# A nanobody against a bacterial SnoaL-like protein

The starting design was a nanobody docked against a bacterial SnoaL-like domain-containing protein, with CDR3 reaching into a hydrophobic pocket beside a target helix. All structures and binding outcomes here are computer predictions, not measurements.

Target sequence: MKRKEFIRQLLRCVDARDAGTFLAFLSNDVTFRFGNSEAVRGKAEVHTVVDLFFQSIRSLRHDILEQWEQGDASICHGLVTYTRVDSSTLTVPFANIFNFKDELISEYYIFADVSELHKAPQLAHPTK

Starting nanobody: QVQLQESGGGLVQPGGSLRLSCAASGFTFSDSPMRWYRQAPGEEREFVAFISSSGGYTNYADSVKGRFTISRDNGKNTLYLQMNSLKPEDTAVYFCVAQLDFFRFSWGQGTQVTVSS

Structure prediction before any mutation:
């Protein structure tokens, strides 16, 4: 399977919130990291944090704009839309860097600013 | 530094009630979805209840639905679990869990609940 299509299928599993199938794309010793957070290591720990995250939202969808490959590295970026539990949405740019080992993802780095995802809605009032 | 401290556990008879509290500090509590989990001896940790950061959405495990109520006071940085109609099967260590970021979670030390006659 070509790596660009592998990554597209992985993100479809994420968008379906199918953690079990999602984990099949990862090596057993995977490093999974979001931004500045400490890395999460191994499939079992990734499963735990991903399941906890899926509980906090209604849905998500990735729209990939571009993908690149060099050697065992694959990069994608685009827009991700989260639907909150109150049905409001947040759309932000994202980038993912993947490194492969033996046809599976061994490193999975996520870059996106999701600081507004769980904040209480801020009322937009005219000032002045 | 993130701190989560559960309290309110204890020994109670079947059919009794307990209210658990979790005092939170070191993060913006009002921005954090919160959860209760529990773990009986020799078992995996089990989801109990979820509450959104605003408190406007809650969800429960089927085994506790109708008996347990999760709530929060964002002015006091405190999470609660009201447990009614307690059963021996509810015996476990109960953990407060904070979602600090997208995939970053902090767990309290737990409080023991024992339901026996």
């Amino acid at each position: 399977m070509k790596r660009k299509e592998f990554i597209r299928q992985l993100l479809r599993c994420v968008d379906a919130r199918d953690a079990g199938t999602f984990l099949a794309f990862l090596s057993n010793d995977v490093t999974f990291r979001f931004g500045n957070s400490e890395a999460v290591r191994g499939k079992a720990e990734v499963h735990t944090v991903v399941d906890l995250f899926f509980q906090s939202i209604r849905s998500l969808r990735h729209d990939i704009l571009e993908q690149w490959e060099q050697g065992d590295a694959s990069i994608c970026h685009g827009l991700v839309t989260y639907t909150r539990v109150d049905s409001s949405t947040l759309t932000v740019p994202f980038a993912n860097i993947f490194n492969f080992k033996d046809e599976l993802i061994s490193e999975y780095y996520i870059f996106a600013d999701v600081s507004e995802l769980h904040k209480a809605p801020q009322l937009a009032h005219p000032t002045k | 530094q993130v701190q989560l401290q559960e309290s309110g556990g204890g020994l109670v008879q079947p059919g009794g009630s307990l209210r658990l509290s979790c005092a939170a500090s070191g993060f913006t509590f009002s921005d954090s979805p919160m959860r209760w989990y529990r773990q009986a001896p020799g078992e995996e940790r089990e989801f109990v209840a979820f509450i959104s950061s605003s408190g406007g959405y809650t969800n429960y495990a089927d085994s506790v639905k109708g008996r347990f109520t999760i709530s929060r006071d964002n002015g006091k940085n405190t999470l609660y679990l009201q447990m009614n109609s307690l059963k021996p099967e509810d015996t476990a260590v109960y953990f407060c869990v904070a979602q600090l970021d997208f995939f970053r979670f902090s767990w309290g030390q737990g409080t023991q609940v024992t339901v026996s006659s």

Numbering runs sequentially along each chain rather than by an antibody scheme. The binder's F102 and F103 sat in the pocket, among target residues including F32, F34, F53 and V114. Its R35, Y37, F47, F50 and F105 lay along the helix carrying the target's V49, L52, Q55 and S56, while D31, P33, S53 and Q99 met the target loop at H118 and K119. Each design below made one substitution in the reference, meaning the best design up to that point.

## Around the target's H118 loop

S53E replaced a CDR2 serine that hydrogen-bonded to the backbone of the target's H118. Predicted binding was greatly reduced, and the variant could not be docked with confidence. A serine bonded to the main chain sits close to its partner, so there may have been no room for a longer side chain.

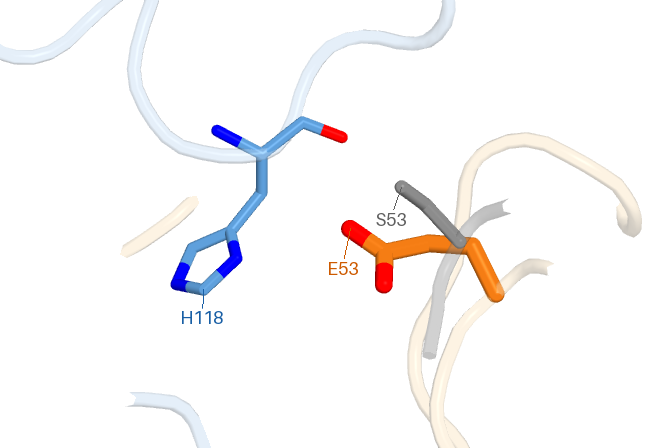
The S53E site beside target H118, with the old side chain gray, the new one orange and target residues blue. In every panel, a dashed line is a polar contact in that particular model; the text follows the consensus of the predictions, so the two can differ.

Q99F changed a CDR3 glutamine that both lay against the target's H118 and hydrogen-bonded to it. Predicted binding fell sharply, leaving no reliable complex to inspect. Phenylalanine is bulkier and cannot reproduce the amide's hydrogen bond, and either difference could have been responsible.

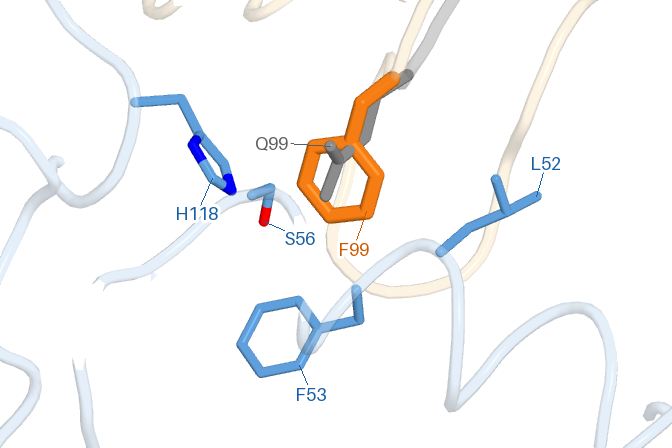
Q99F with target residues L52, F53, S56 and H118.

In CDR1, D31Y replaced an aspartate resting against the target's K119. The result was a large reduction in predicted binding, with no dependable placement of the nanobody. The ring may have crowded the loop, or a negative charge near the lysine may have been useful, although no salt bridge had been seen.

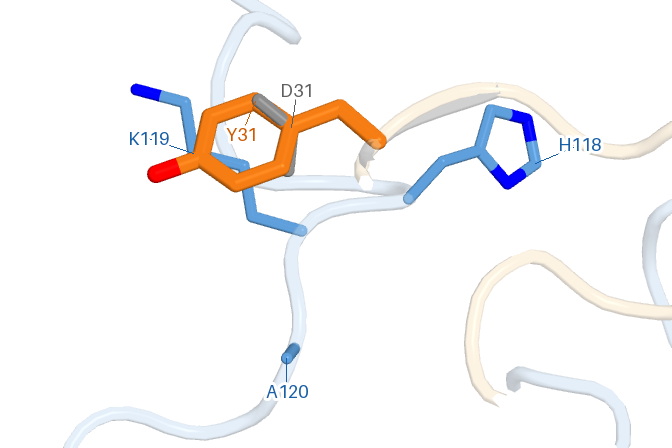
D31Y laid onto the earlier design's pose, with target H118, K119 and A120.

## CDR3 and the hydrophobic pocket

R104H altered a CDR3 arginine that only grazed the target's S37. Predicted binding was essentially unchanged, and the reference stayed. Histidine made the same marginal contact, suggesting that neither arginine's length nor its charge mattered much here.

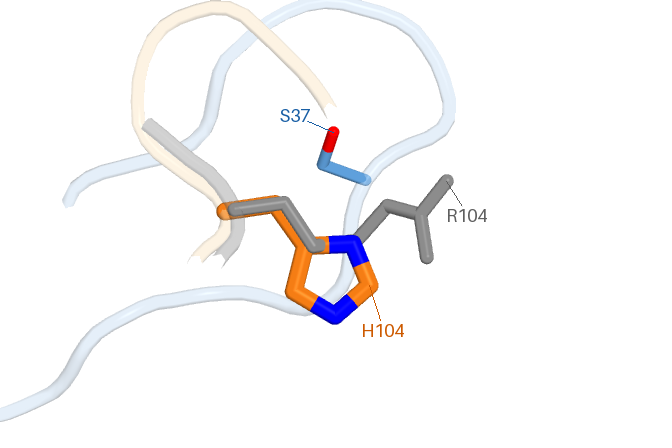
R104H beside target S37.

F103M replaced the ring lodged among the target's F32, F34, V49, V50 and F53. Predicted binding improved, and this design became the reference. Methionine lost the V50 contact but kept the others. Its flexible, unbranched chain probably fitted between the target's aromatic rings more comfortably than a rigid phenyl group did.

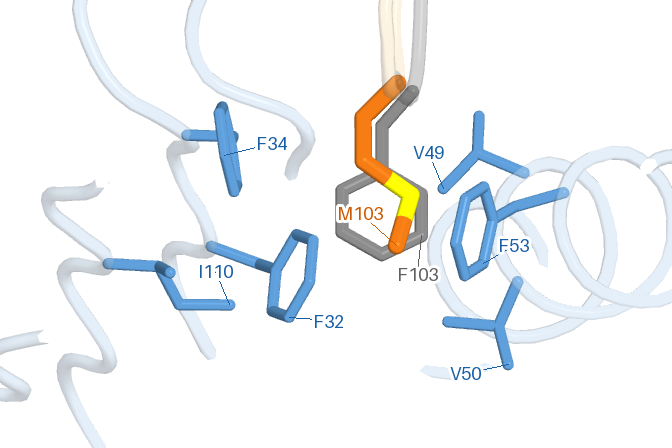
F103M among target F32, F34, V49, V50, F53 and I110.

With M103 in place, F105L changed a phenylalanine lying on V49, L52 and F53 of the target helix. Predicted binding dropped steeply, and no trustworthy binding mode emerged. Leucine is also hydrophobic, so the loss suggested a need for the ring's broad, flat shape, either to cover the helix or to support CDR3.

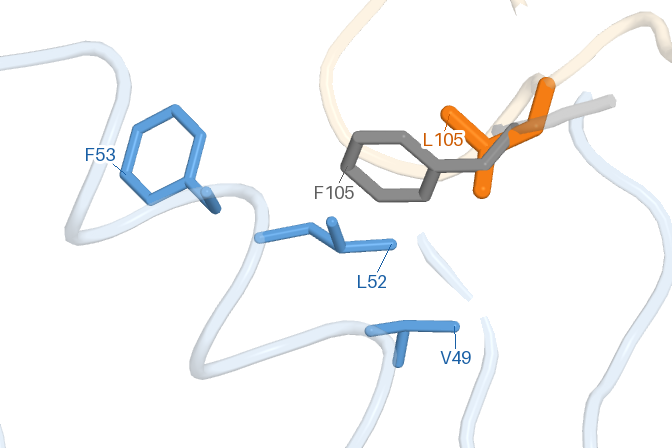
F105L against target V49, L52 and F53.

D101N removed the charge from a CDR3 aspartate that made only glancing contact with the target's S37. Predicted binding stayed about level, and the substitution was not kept. Asparagine hydrogen-bonded to S37, and elsewhere the binder's S54 met the target's P121 while F50 lost touch with Q55. A hydrogen bond at the rim may gain little over one made to water.

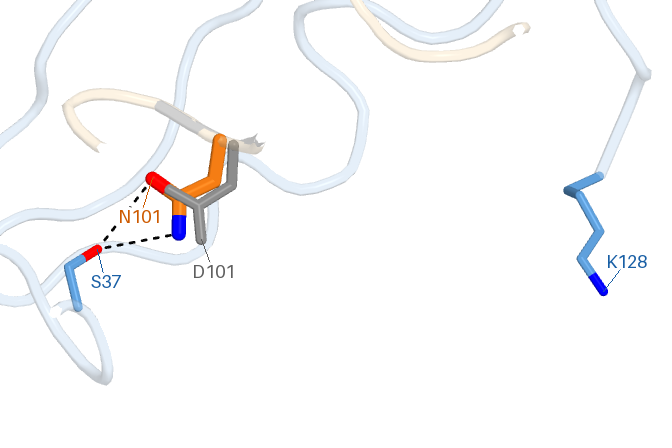
D101N with target S37 and K128.

## CDR2 and its CDR1 neighbour

S54L put leucine at a CDR2 position that had no consistent contact with the target. Predicted binding was much reduced, and the docking became uncertain. The contacts did not explain this, though leucine might have disturbed the CDR2 turn or crowded the nearby target loop.

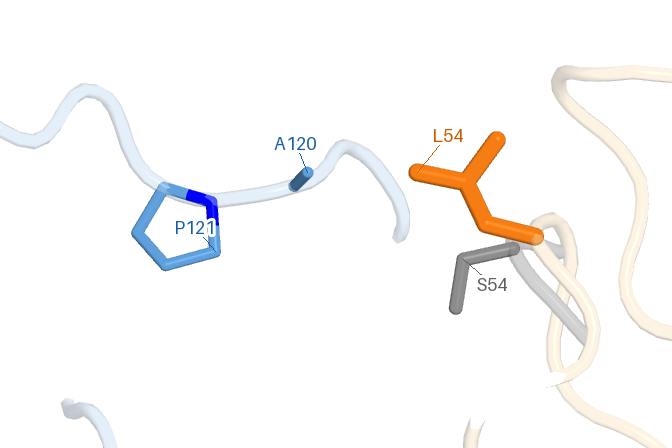
S54L near target A120 and P121.

S53R returned to the serine bonded to the target's H118 backbone. A large loss of predicted binding followed, again without a credible pose. Since glutamate and arginine carry opposite charges and fared alike, the likelier problem was their length or the missing serine hydroxyl.

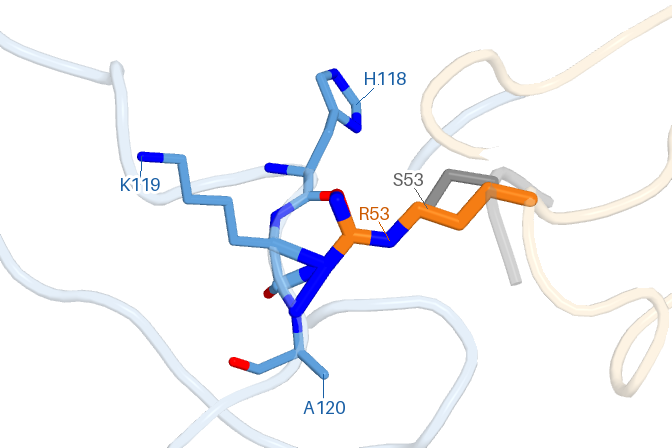
S53R beside target H118, K119 and A120.

P33V replaced the CDR1 proline that sat against the target's S56 and H118. Predicted binding was reduced. Valine kept both contacts, while the binder's F47 left the target's Q55, F50 reached V85, and S54 reached P121. Proline's constrained backbone may have helped set this face of the nanobody in position.

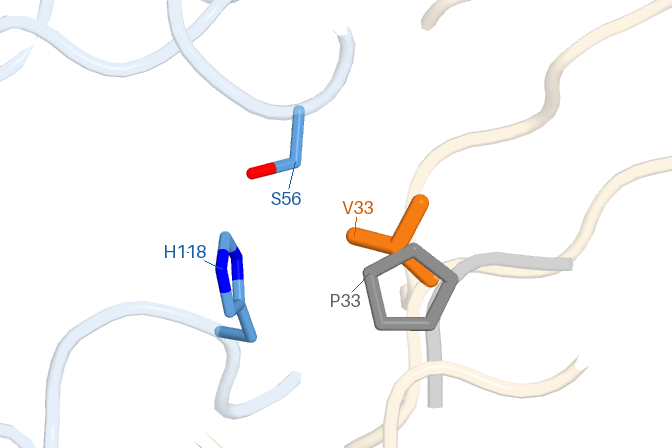
P33V with target S56 and H118.

F50Y added a hydroxyl to the CDR2 ring resting on the target's Q55 and S56. This design showed reduced predicted binding. Tyrosine still touched S56 but no longer Q55, and it made no hydrogen bond to the target. The hydroxyl probably displaced the ring without earning anything in return.

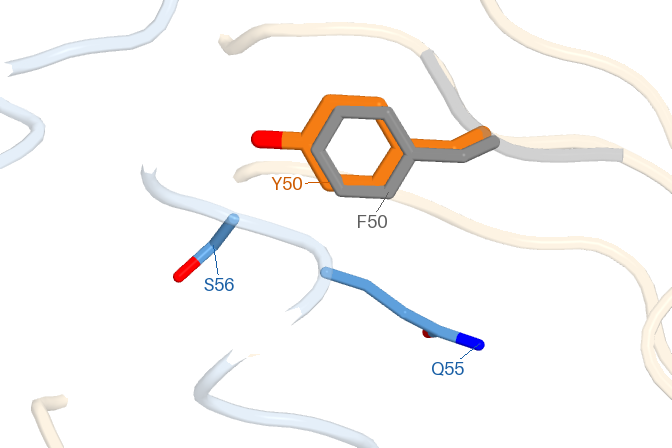
F50Y against target Q55 and S56.

## The pocket beside V114 and F34

F102M changed the CDR3 phenylalanine that contacted the target's F34, F53, Y82 and V114. Predicted binding was effectively unchanged, so the reference kept F102. Methionine reached the same residues, which suggested that an aromatic ring was not required there.

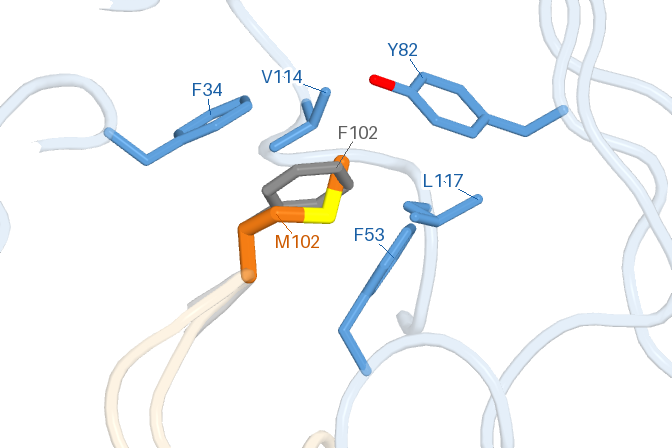
F102M among target F34, F53, Y82, V114 and L117.

F102S put a small polar residue in place of that same ring, between the target's F34, F53, Y82 and V114. Predicted binding was improved, and the reference now carried both S102 and M103. Serine stayed against F34 and F53 but gave up Y82 and V114, so added contact could not explain the gain. Perhaps phenylalanine and methionine both cost as much in crowding as they returned in burial, and serine let the loop settle.

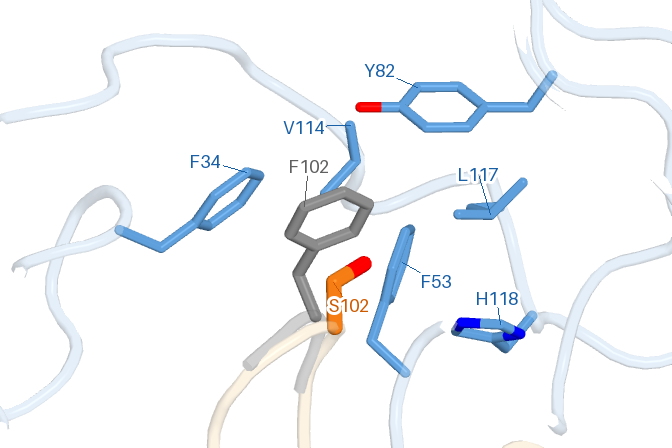
F102S among target F34, F53, Y82, V114, L117 and H118.

M103V shortened the methionine that reached the target's F32, F34, V49 and F53. Predicted binding was severely reduced. Valine touched only F34 and S37, and the nanobody shifted. Its Y37 and E44 gained contacts with the target's D51, A44 and H47, while P33 and S53 lost H118 and R35 lost its bond to Q55. A short, β-branched side chain apparently could not reach as deep as phenylalanine or methionine.

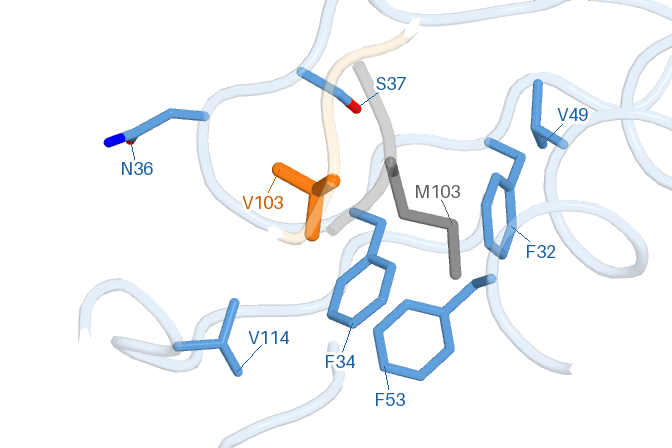
M103V with target F32, F34, N36, S37, V49, F53 and V114.

## The face of the target helix

R35S replaced a CDR1 arginine that lay on the target's L52 and hydrogen-bonded to both its backbone and Q55. Predicted binding improved, making this the new reference. Serine hardly touched L52, and the nanobody moved. Its Y37 exchanged a hydrogen bond to Q55 for bonds to D51 and the L52 backbone, and E44 met the target's A44, while P33 and S53 let go of H118.

Removing the long arginine probably let the framework settle against the helix. M103V had produced a similar rearrangement with the opposite outcome, so the new pose seemed to pay only while the pocket stayed filled.

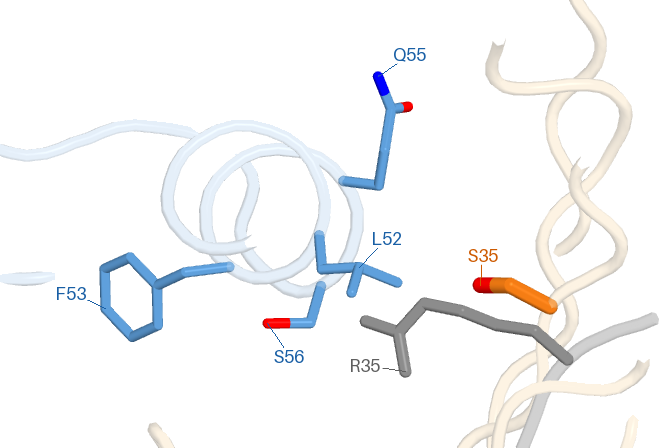
R35S beside target L52, F53, Q55 and S56.

## The resulting complex

The best design overall combined F103M, F102S and R35S. Its predicted binding was greatly improved over the start, and its interface was modelled with confidence.

Final nanobody: QVQLQESGGGLVQPGGSLRLSCAASGFTFSDSPMSWYRQAPGEEREFVAFISSSGGYTNYADSVKGRFTISRDNGKNTLYLQMNSLKPEDTAVYFCVAQLDSMRFSWGQGTQVTVSS

M103 sat among the target's F32, F34 and F53, with its backbone hydrogen-bonded to S37. S102 now touched V114 and hydrogen-bonded to its backbone and to H118. The binder's Y37, V97, F105 and W107 converged on the target's L52, and F47 and F50 covered Q55. Polar contacts lined the helix, with the binder's R45 forming a salt bridge to E45, and its E44, N59 and Q99 hydrogen-bonding to H47, Q55 and S56, respectively.

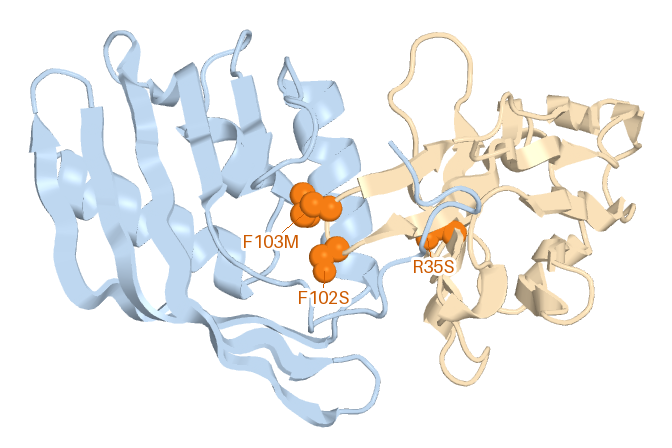
The whole final complex, with the target pale blue, the binder pale orange and side chains that differ from the start as orange spheres.

## What this target wants

The predictions favored an interface built on the target's F32, F34 and F53 pocket and the helix around L52. Binder position 103 needed a hydrophobic side chain with reach, methionine doing better than phenylalanine and far better than valine. Small, polar serine suited position 102, and serine at 35 accompanied broader framework contact with the helix. Phenylalanine was preferred to leucine at 105 and to tyrosine at 50, while the conservative changes at 101 and 104 made little difference.

Near the target's H118 loop, the predictions favored keeping the binder's D31, P33, S53, S54 and Q99, although these were tested only before the pose shifted. The changes to avoid were long or bulky side chains at that edge, and shortening the hydrophobic residues at 103 and 105.